Client: The target is Polymerase nucleotidyl transferase domain-containing protein.

Target sequence: MSSKKLSLEQIRKDLREFSRYEAVIYGSYVTGEYREGSDIDVAVITRVKDRKRNFEIQKELWKAKPIYDVRVFELLPLKVKASVMENYIVLFGDELEISEYFYHWRKMWEDVRHRISYHSSYREKMEAIERRKRLLEILKDGGSVFP

Starting minibinder: QLTRAEKFRILFLKLKDRIESMYKNYLKKNPGADKEEVKKLYDELLIEAFEDLYAESYGDGFDELFQ

The predicted pose of the binder on its target:
């Protein structure tokens, strides 16, 4: 008996307000690296392409208890999507329908992964630096600029 | 110790509050501006900042961003 890990039954109960969505667990919970106090990673599948609609859905998902890191699958970076599709447990929805949807993304990821070998780690590093710079400009100026 | 989910929520709330302040300051400095058009621009800024934070939360150095 492991006292370190919430059961799937308890997780489904805690997240039942989101059961209208397809959803999977991923990350350390499924890889066996989970430790007490770790986040439980959940990806909600919306099947929505519109980023504004998915952003609104993401805001709803943050009503979950803080132990759950609940994300919209369609908003995940492609590398993270790949890790979800590689190793997951279904929380809500039909396993075959989810695997068919993931097949679509897996095909897209395999094409992008081949092309990413030309974008080098240098481009990825520069994009991360610029992203961090933009965030810091907003966060550091957020309340300290006005007396 | 805060979880990654808790840190992400805290940072998002800071982003939202800061962007709302920026919106209000812009309208104060530009009283003739079309409020609906300006709101669309700041809503887009929030979505872009959210997407940046989303990516950062999976990267090395996320904890440093929180501090």
């Amino acid at each position: 008996m492991s006292s370190k890990k919430l059961s799937l039954e308890q997780i489904r109960k805690d997240l039942r307000e989101f059961s209208r969505y397809e959803a999977v667990i991923y990350g350390s919970y499924v890889t066996g690296e989970y430790r007490e106090g770790s986040d439980i990673d959940v990806a909600v599948i919306t099947r929505v392409k519109d980023r504004k609609r998915n952003f609104e859905i993401q805001k709803e998902l943050w009503k979950a208890k803080p132990i759950y890191d609940v994300r919209v699958f369609e908003l995940l970076p492609l590398k993270v999507k790949a890790s979800v599709m590689e190793n997951y447990i279904v929380l809500f929805g039909d396993e075959l329908e989810i695997s068919e949807y993931f097949y679509h993304w897996r095909k897209m990821w395999e094409d992008v992964r081949h092309r990413i070998s030309y974008h080098s780690s240098y481009r990825e590093k520069m994009e991360a630096i610029e992203r961090r710079k933009r965030l810091l400009e907003i966060l550091k100026d957020g309340g300290s600029v006005f007396p | 110790q805060l979880t990654r989910a808790e840190k992400f929520r805290i940072l998002f709330l800071k982003l939202k509050d800061r962007i709302e302040s920026m919106y209000k300051n812009y309208l104060k400095k530009n009283p003739g501006a079309d409020k609906e058009e300006v709101k669309k621009l700041y809503d887009e800024l929030l979505i872009e900042a959210f997407e940046d934070l989303y990516a950062e939360s999976y990267g090395d150095g996320f904890d440093e961003l929180f501090q």

Consultant: All structures and binding effects here are computed, not measured.

Client: What does p.Thr3Ser + p.Glu51Ser do to the binder?

Consultant: Predicted binding is improved, so this variant becomes the template. In the N-terminal loop, Thr3 hydrogen-bonds to target Asp39 and Pro66, whereas Ser3 only grazes them. In helix 2, Ser51 replaces a salt bridge to target Arg51 with a hydrogen bond. These weaker-looking contacts do not explain the gain.

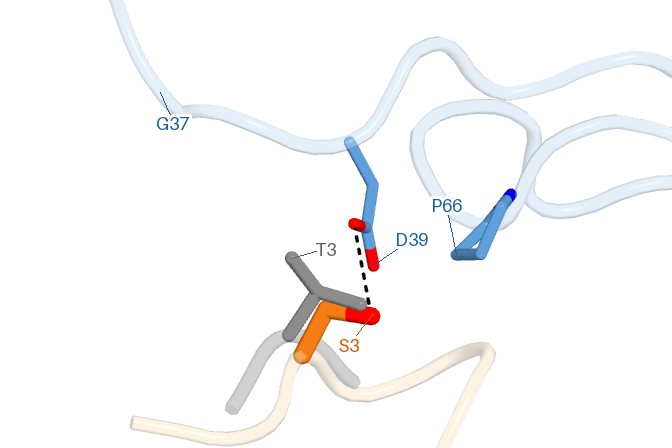
The p.Thr3Ser site by target Asp39 and Pro66, with the old side chain gray, the new one orange and target residues blue. Only one of the repeated predictions is pictured each time, with dashes for its possible hydrogen bonds; only those that persist from model to model count as bonds in the text.

Client: And p.Phe50Leu + p.Ala55Val, both in helix 2?

Consultant: Computed binding goes up, and both substitutions join the template. Leu50 keeps the contact Phe50 makes with target Phe55. Like alanine, Val55 meets target Arg131, but it also reaches target Pro77. That added nonpolar surface may help, though neither substitution is tested alone.

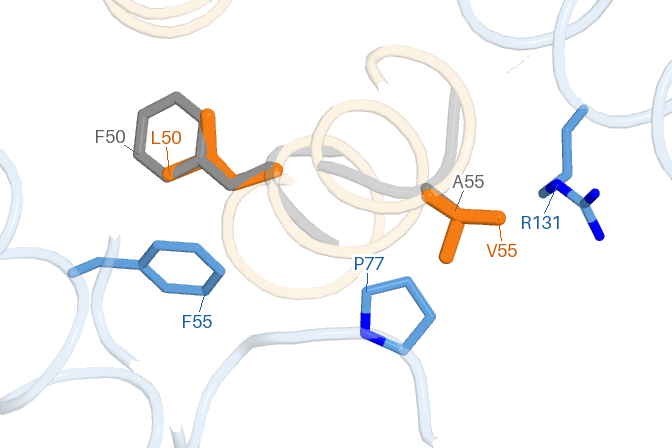
The p.Phe50Leu and p.Ala55Val sites with target Phe55, Pro77 and Arg131.

Client: How about p.Arg9Trp + p.Glu48Trp + p.Gly61Trp + p.Glu64Asp?

Consultant: This variant is predicted to bind worse and is dropped. Trp9 extends from target Trp62 to its neighbors, but binder Phe8, Phe12 and Leu13 lose hold of Trp62. Positions 48 and 64 give up salt bridges to target Arg51 and Arg132, respectively. Trp61 leans on target Arg132, yet the added bulk apparently cannot compensate.

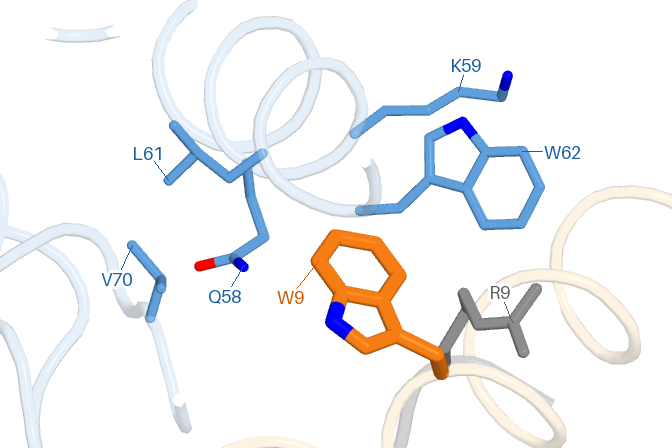
The p.Arg9Trp site with target Gln58, Lys59, Leu61 and Trp62.

Client: What about p.Arg4Asp + p.Arg18Val in helix 1?

Consultant: Predicted binding is reduced, so the template stays. Arg4 lies loosely by target Asp39, Asp69 and Arg71, and Asp4 brushes only Asp39, bringing negative charge to a largely acidic patch. Val18 turns a glancing contact with target Ile138 into a steady one, making the charge reversal the likelier cause.

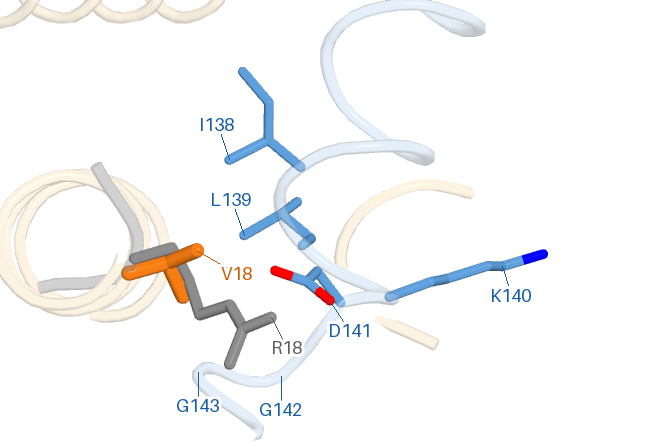
The p.Arg18Val site along target Ile138 to Gly143.

Client: What comes of p.Leu50Thr + p.Tyr58Trp?

Consultant: Computed binding goes down sharply, and neither is kept. Thr50 still meets target Phe55, but is smaller and more polar than leucine. Trp58 stays against target Arg71, Leu76, Pro77 and Val80, yet loses tyrosine's hydrogen bond to target Tyr26. Either change could be costly.

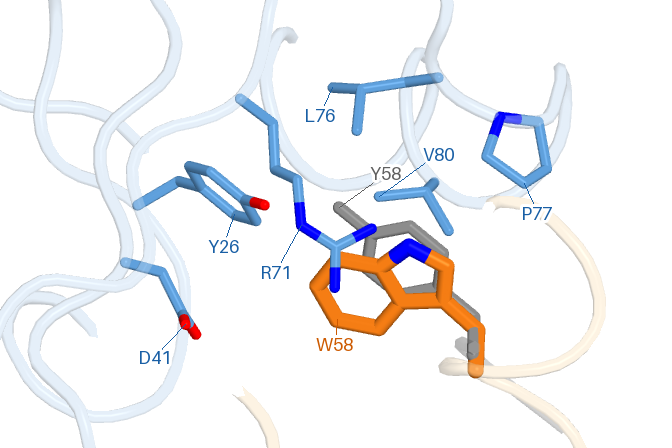
The p.Tyr58Trp site with target Tyr26, Arg71, Leu76, Pro77 and Val80.

Client: And p.Phe8Ala + p.Lys14Met + p.Tyr42His + p.Leu53Gln?

Consultant: The set is computed to be highly unfavorable and is discarded. With no reliable placement for this variant, only the template's contacts offer clues. Phe8 lies against target Gln58, Trp62 and Arg71, a span alanine could hardly cover. Lys14 meets target Leu139, while Tyr42 and Leu53 have little target contact and may instead support the binder's fold.

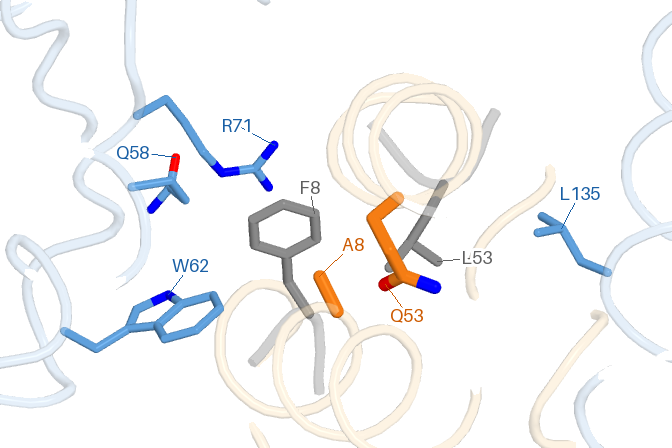
The p.Phe8Ala and p.Leu53Gln sites, overlaid on the template's pose, with target Gln58, Trp62, Arg71 and Leu135.

Client: How does p.Leu45Ile + p.Tyr54Leu fare?

Consultant: It is predicted to bind worse, so the template stands. Ile45 preserves the contact with target Phe146. Leu54 still touches target Phe55 and Leu75, but loses Arg71 and Leu76, along with tyrosine's hydrogen bonds to target Gln58 and the Val72 backbone. This site probably needs both the ring's reach and its hydroxyl.

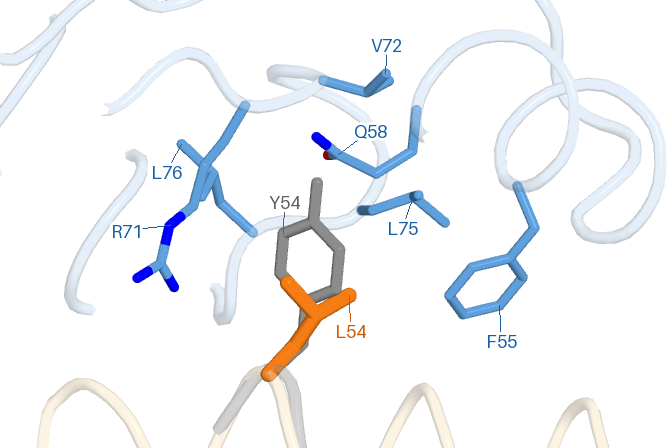
The p.Tyr54Leu site with target Phe55, Gln58, Arg71, Val72, Leu75 and Leu76.

Client: What happens with p.Glu6Asp + p.Phe12Pro?

Consultant: Computed binding goes down, and the pair is set aside. The shorter Asp6 scarcely reaches target Pro66, which Glu6 rests against. Phe12 spans target Phe55, Lys59 and Trp62, but Pro12 retains only Trp62. Proline also lacks a backbone hydrogen-bond donor and may distort helix 1.

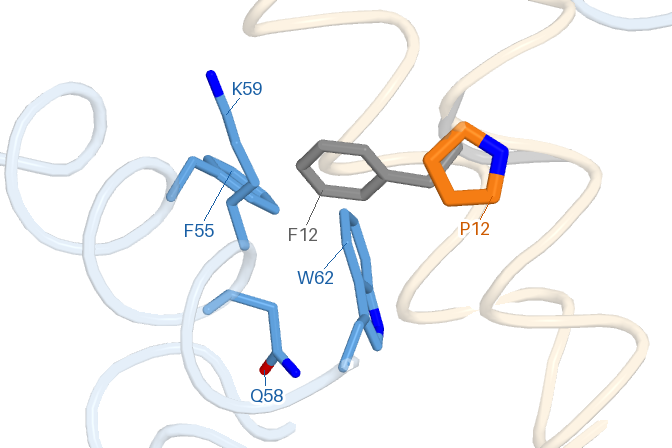
The p.Phe12Pro site with target Phe55, Gln58, Lys59 and Trp62.

Client: And p.Leu15Phe + p.Leu50Phe?

Consultant: Predicted binding is reduced, so both leucines stay. Phe15 meets the same target Leu135, Ile138 and Leu139 as leucine. Phe50 reaches beyond target Phe55 to Gln58, Trp62 and Leu75, but binder Phe8, Leu11 and Phe12 each lose contact somewhere. The larger rings may be nudging helix 1 out of position.

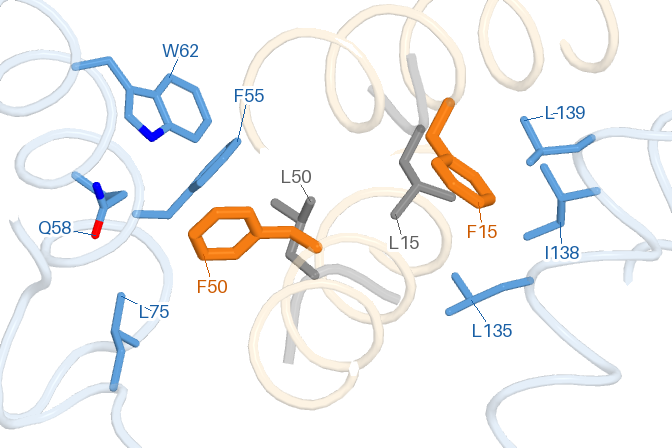
The p.Leu15Phe and p.Leu50Phe sites with target Phe55, Trp62, Leu75, Leu135, Ile138 and Leu139.

Client: What of p.Arg9Gln + p.Lys16Glu + p.Asp43Glu + p.Ile47Leu?

Consultant: This variant is predicted to bind better and becomes the template. Lys16 sits near the like-charged target Lys59, whereas Glu16 forms a salt bridge with it, although target Glu56 is close. The rest preserve contacts: Gln9 with target Trp62, Glu43 with target Lys52, and Leu47 with target Arg51, Lys52 and Phe55. Turning repulsion into attraction is a plausible explanation, but it is not isolated.

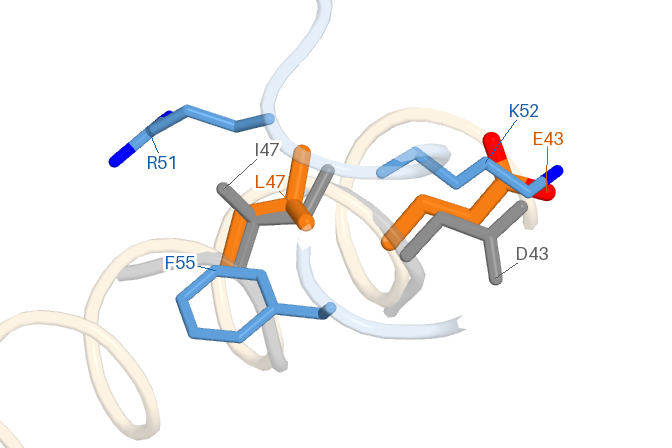
The p.Asp43Glu and p.Ile47Leu sites with target Arg51, Lys52 and Phe55.

Client: How about p.Leu11Ile + p.Leu50Glu?

Consultant: Computed binding falls steeply, and the variant is dropped. Its position on the target is uncertain. In the template, Leu11 touches target Leu139 and Leu50 touches target Phe55. Isoleucine is a mild change, so a charge beside that nonpolar ring is the stronger suspect.

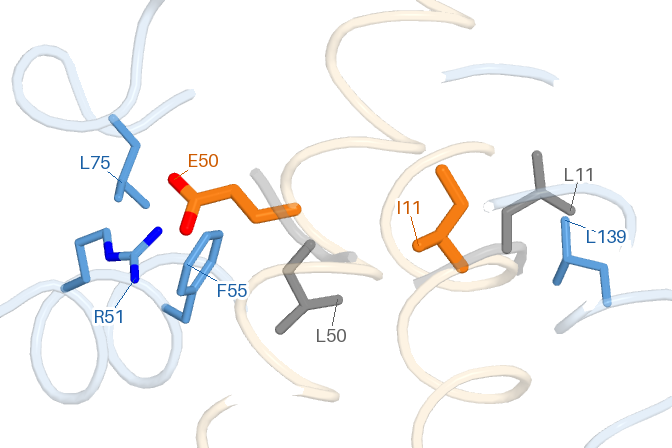
The p.Leu11Ile and p.Leu50Glu sites, overlaid on the template's pose, with target Arg51, Phe55, Leu75 and Leu139.

Client: And p.Arg4Tyr + p.Ser57Asp?

Consultant: Predicted binding is greatly reduced, with no dependable model of the complex, so neither is kept. In this template Arg4 forms salt bridges with target Asp41 and Asp69, which tyrosine cannot supply. Ser57 hydrogen-bonds to target Arg71. Aspartate might seem a good partner there, but the pair cannot tell us whether it is.

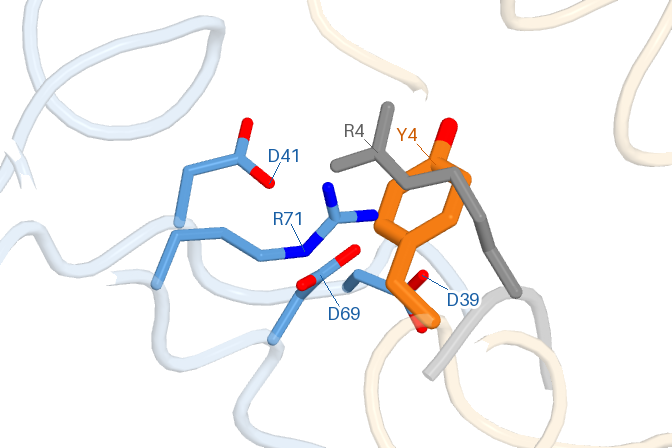
The p.Arg4Tyr site, overlaid on the template's pose, with target Asp39, Asp41, Asp69 and Arg71.

Client: What does p.Glu16Tyr + p.Leu65Pro do?

Consultant: It is predicted to bind much worse, leaving the template in place. Tyr16 touches target Lys59 but forfeits the salt bridge. In the C-terminal loop, Leu65 lies against target Leu135 and Leu136, whereas Pro65 meets target Arg132 instead. Both the charge pair and the nonpolar contact may matter.

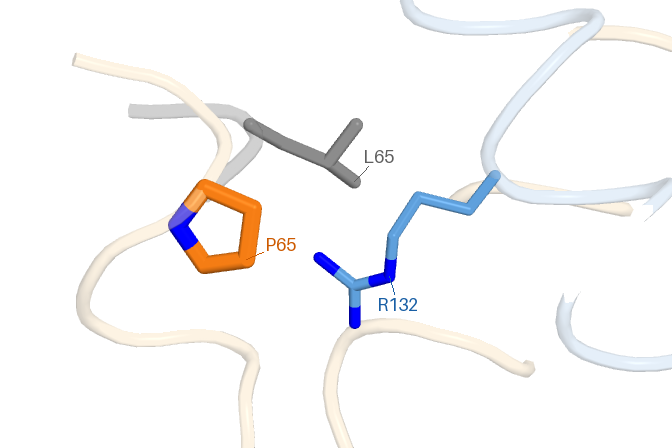
The p.Leu65Pro site by target Arg132, with the template overlaid on the variant's pose.

Client: What about p.Arg4Leu + p.Tyr58Phe?

Consultant: The pair is computed to be strongly unfavorable and is discarded. No trustworthy arrangement emerges, but leucine cannot form Arg4's salt bridges, and phenylalanine lacks the hydroxyl that bonds to target Tyr26. Both losses echo earlier variants, though their shares cannot be separated.

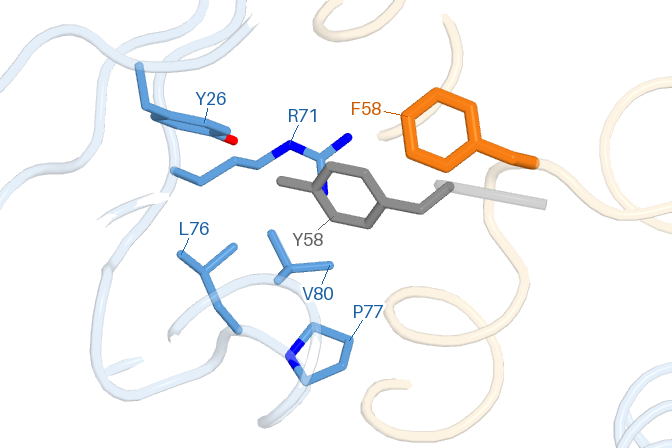
The p.Tyr58Phe site, overlaid on the template's pose, with target Tyr26, Arg71, Leu76, Pro77 and Val80.

Client: And p.Arg18Ala + p.Glu56Val?

Consultant: Predicted binding is essentially unchanged, so the template stays. Ala18 trades a hydrogen bond to the target Leu139 backbone for contact with target Ile138. Val56 loses salt bridges to target Arg131 and Arg132, but still touches Arg131 and Leu135. Binder Asp52 gains a bridge to target Arg131, perhaps compensating.

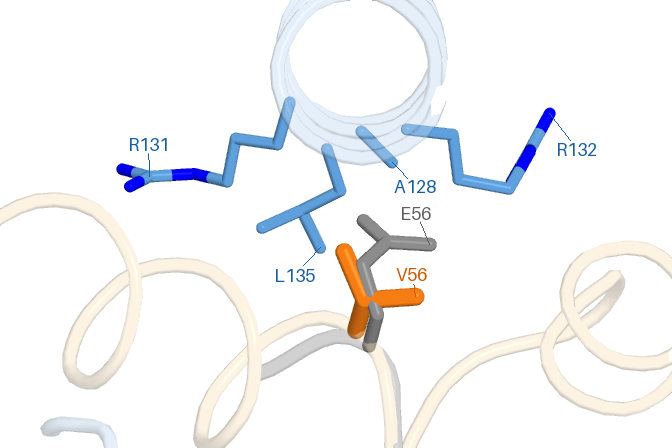
The p.Glu56Val site with target Ala128, Arg131, Arg132 and Leu135.

Client: How does p.Lys14Arg + p.Ser21Lys compare?

Consultant: Computed binding holds about level, and neither is adopted. Arg14 rests against target Leu139 as lysine does, with a similarly long, positive side chain. Position 21 has no lasting target contact with either residue.

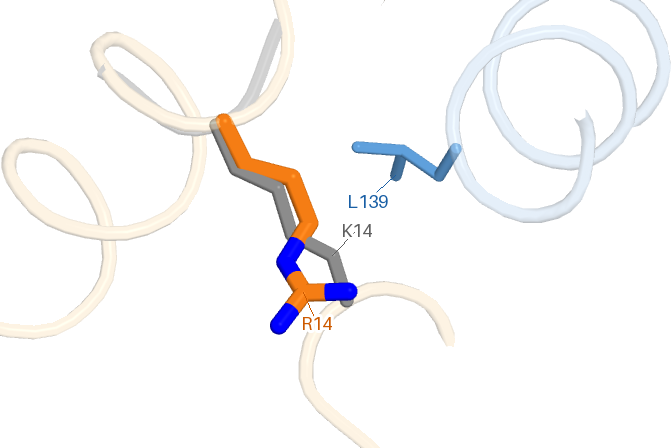
The p.Lys14Arg site with target Leu139.

Client: And p.Leu15Ile + p.Arg18Ala + p.Ile19Val + p.Val55Ile?

Consultant: Predicted binding is about the same, so the template is retained. Ile15 keeps target Leu139 but loses Leu135 and Ile138. Val19 loosens its contact with target Ile138, which Ala18 picks up in place of arginine's hydrogen bond. Ile55 meets target Pro77 and Arg131 as valine does. These sites seem to tolerate modest reshaping.

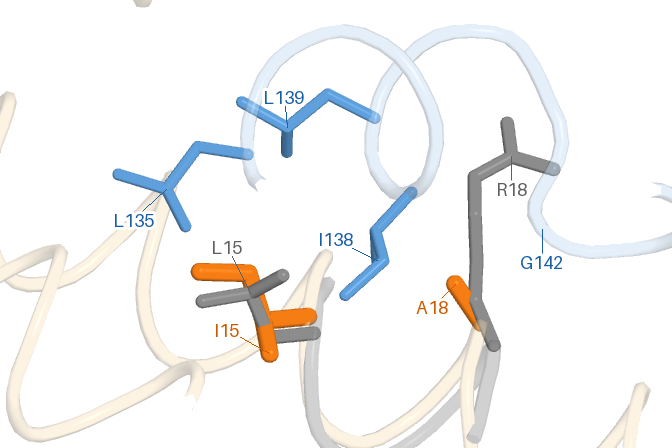
The p.Leu15Ile and p.Arg18Ala sites with target Leu135, Ile138, Leu139 and Gly142.

Client: Which design is best overall?

Consultant: The template carrying p.Thr3Ser + p.Arg9Gln + p.Lys16Glu + p.Asp43Glu + p.Ile47Leu + p.Phe50Leu + p.Glu51Ser + p.Ala55Val. It is predicted to bind far better than the start, with a confidently modelled interface.

Its sequence: QLSRAEKFQILFLKLEDRIESMYKNYLKKNPGADKEEVKKLYEELLLEALSDLYVESYGDGFDELFQ

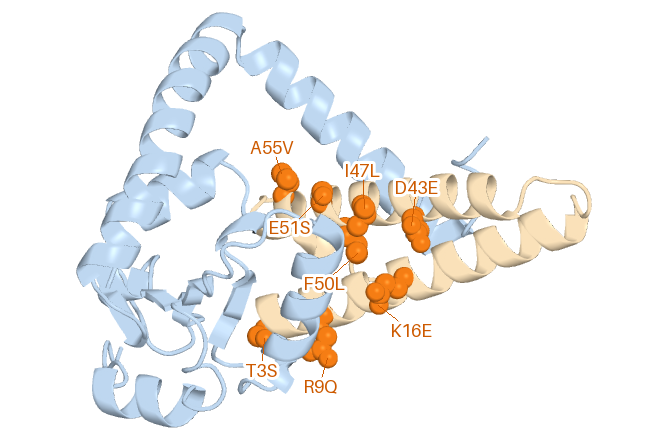
The final complex, with the target pale blue, the binder pale orange and side chains that differ from the start as orange spheres.

Client: What does this target want from a binder?

Consultant: The substitutions come in groups, so each preference is an inference. The predictions favor a nonpolar center, with binder Phe8 and Phe12 against target Trp62, Leu50 against target Phe55, and a medium aliphatic residue at 55 by target Pro77. They favor tyrosines at binder positions 54 and 58, combining ring contacts with hydrogen bonds, and aliphatic residues at 15 and 65 along the target's Leu135 helix.

Around that center they favor matched charges: binder Arg4 by target Asp41 and Asp69, Glu16 by target Lys59, and acidic residues facing target Arg51, Lys52 and Arg132. Binder positions 14, 18, 21 and 56 look more forgiving. The predictions argue against removing Arg4, either tyrosine or the central phenylalanines, against polar residues at 50, against proline at 12 or 65, and against adding bulky rings merely to gain contact.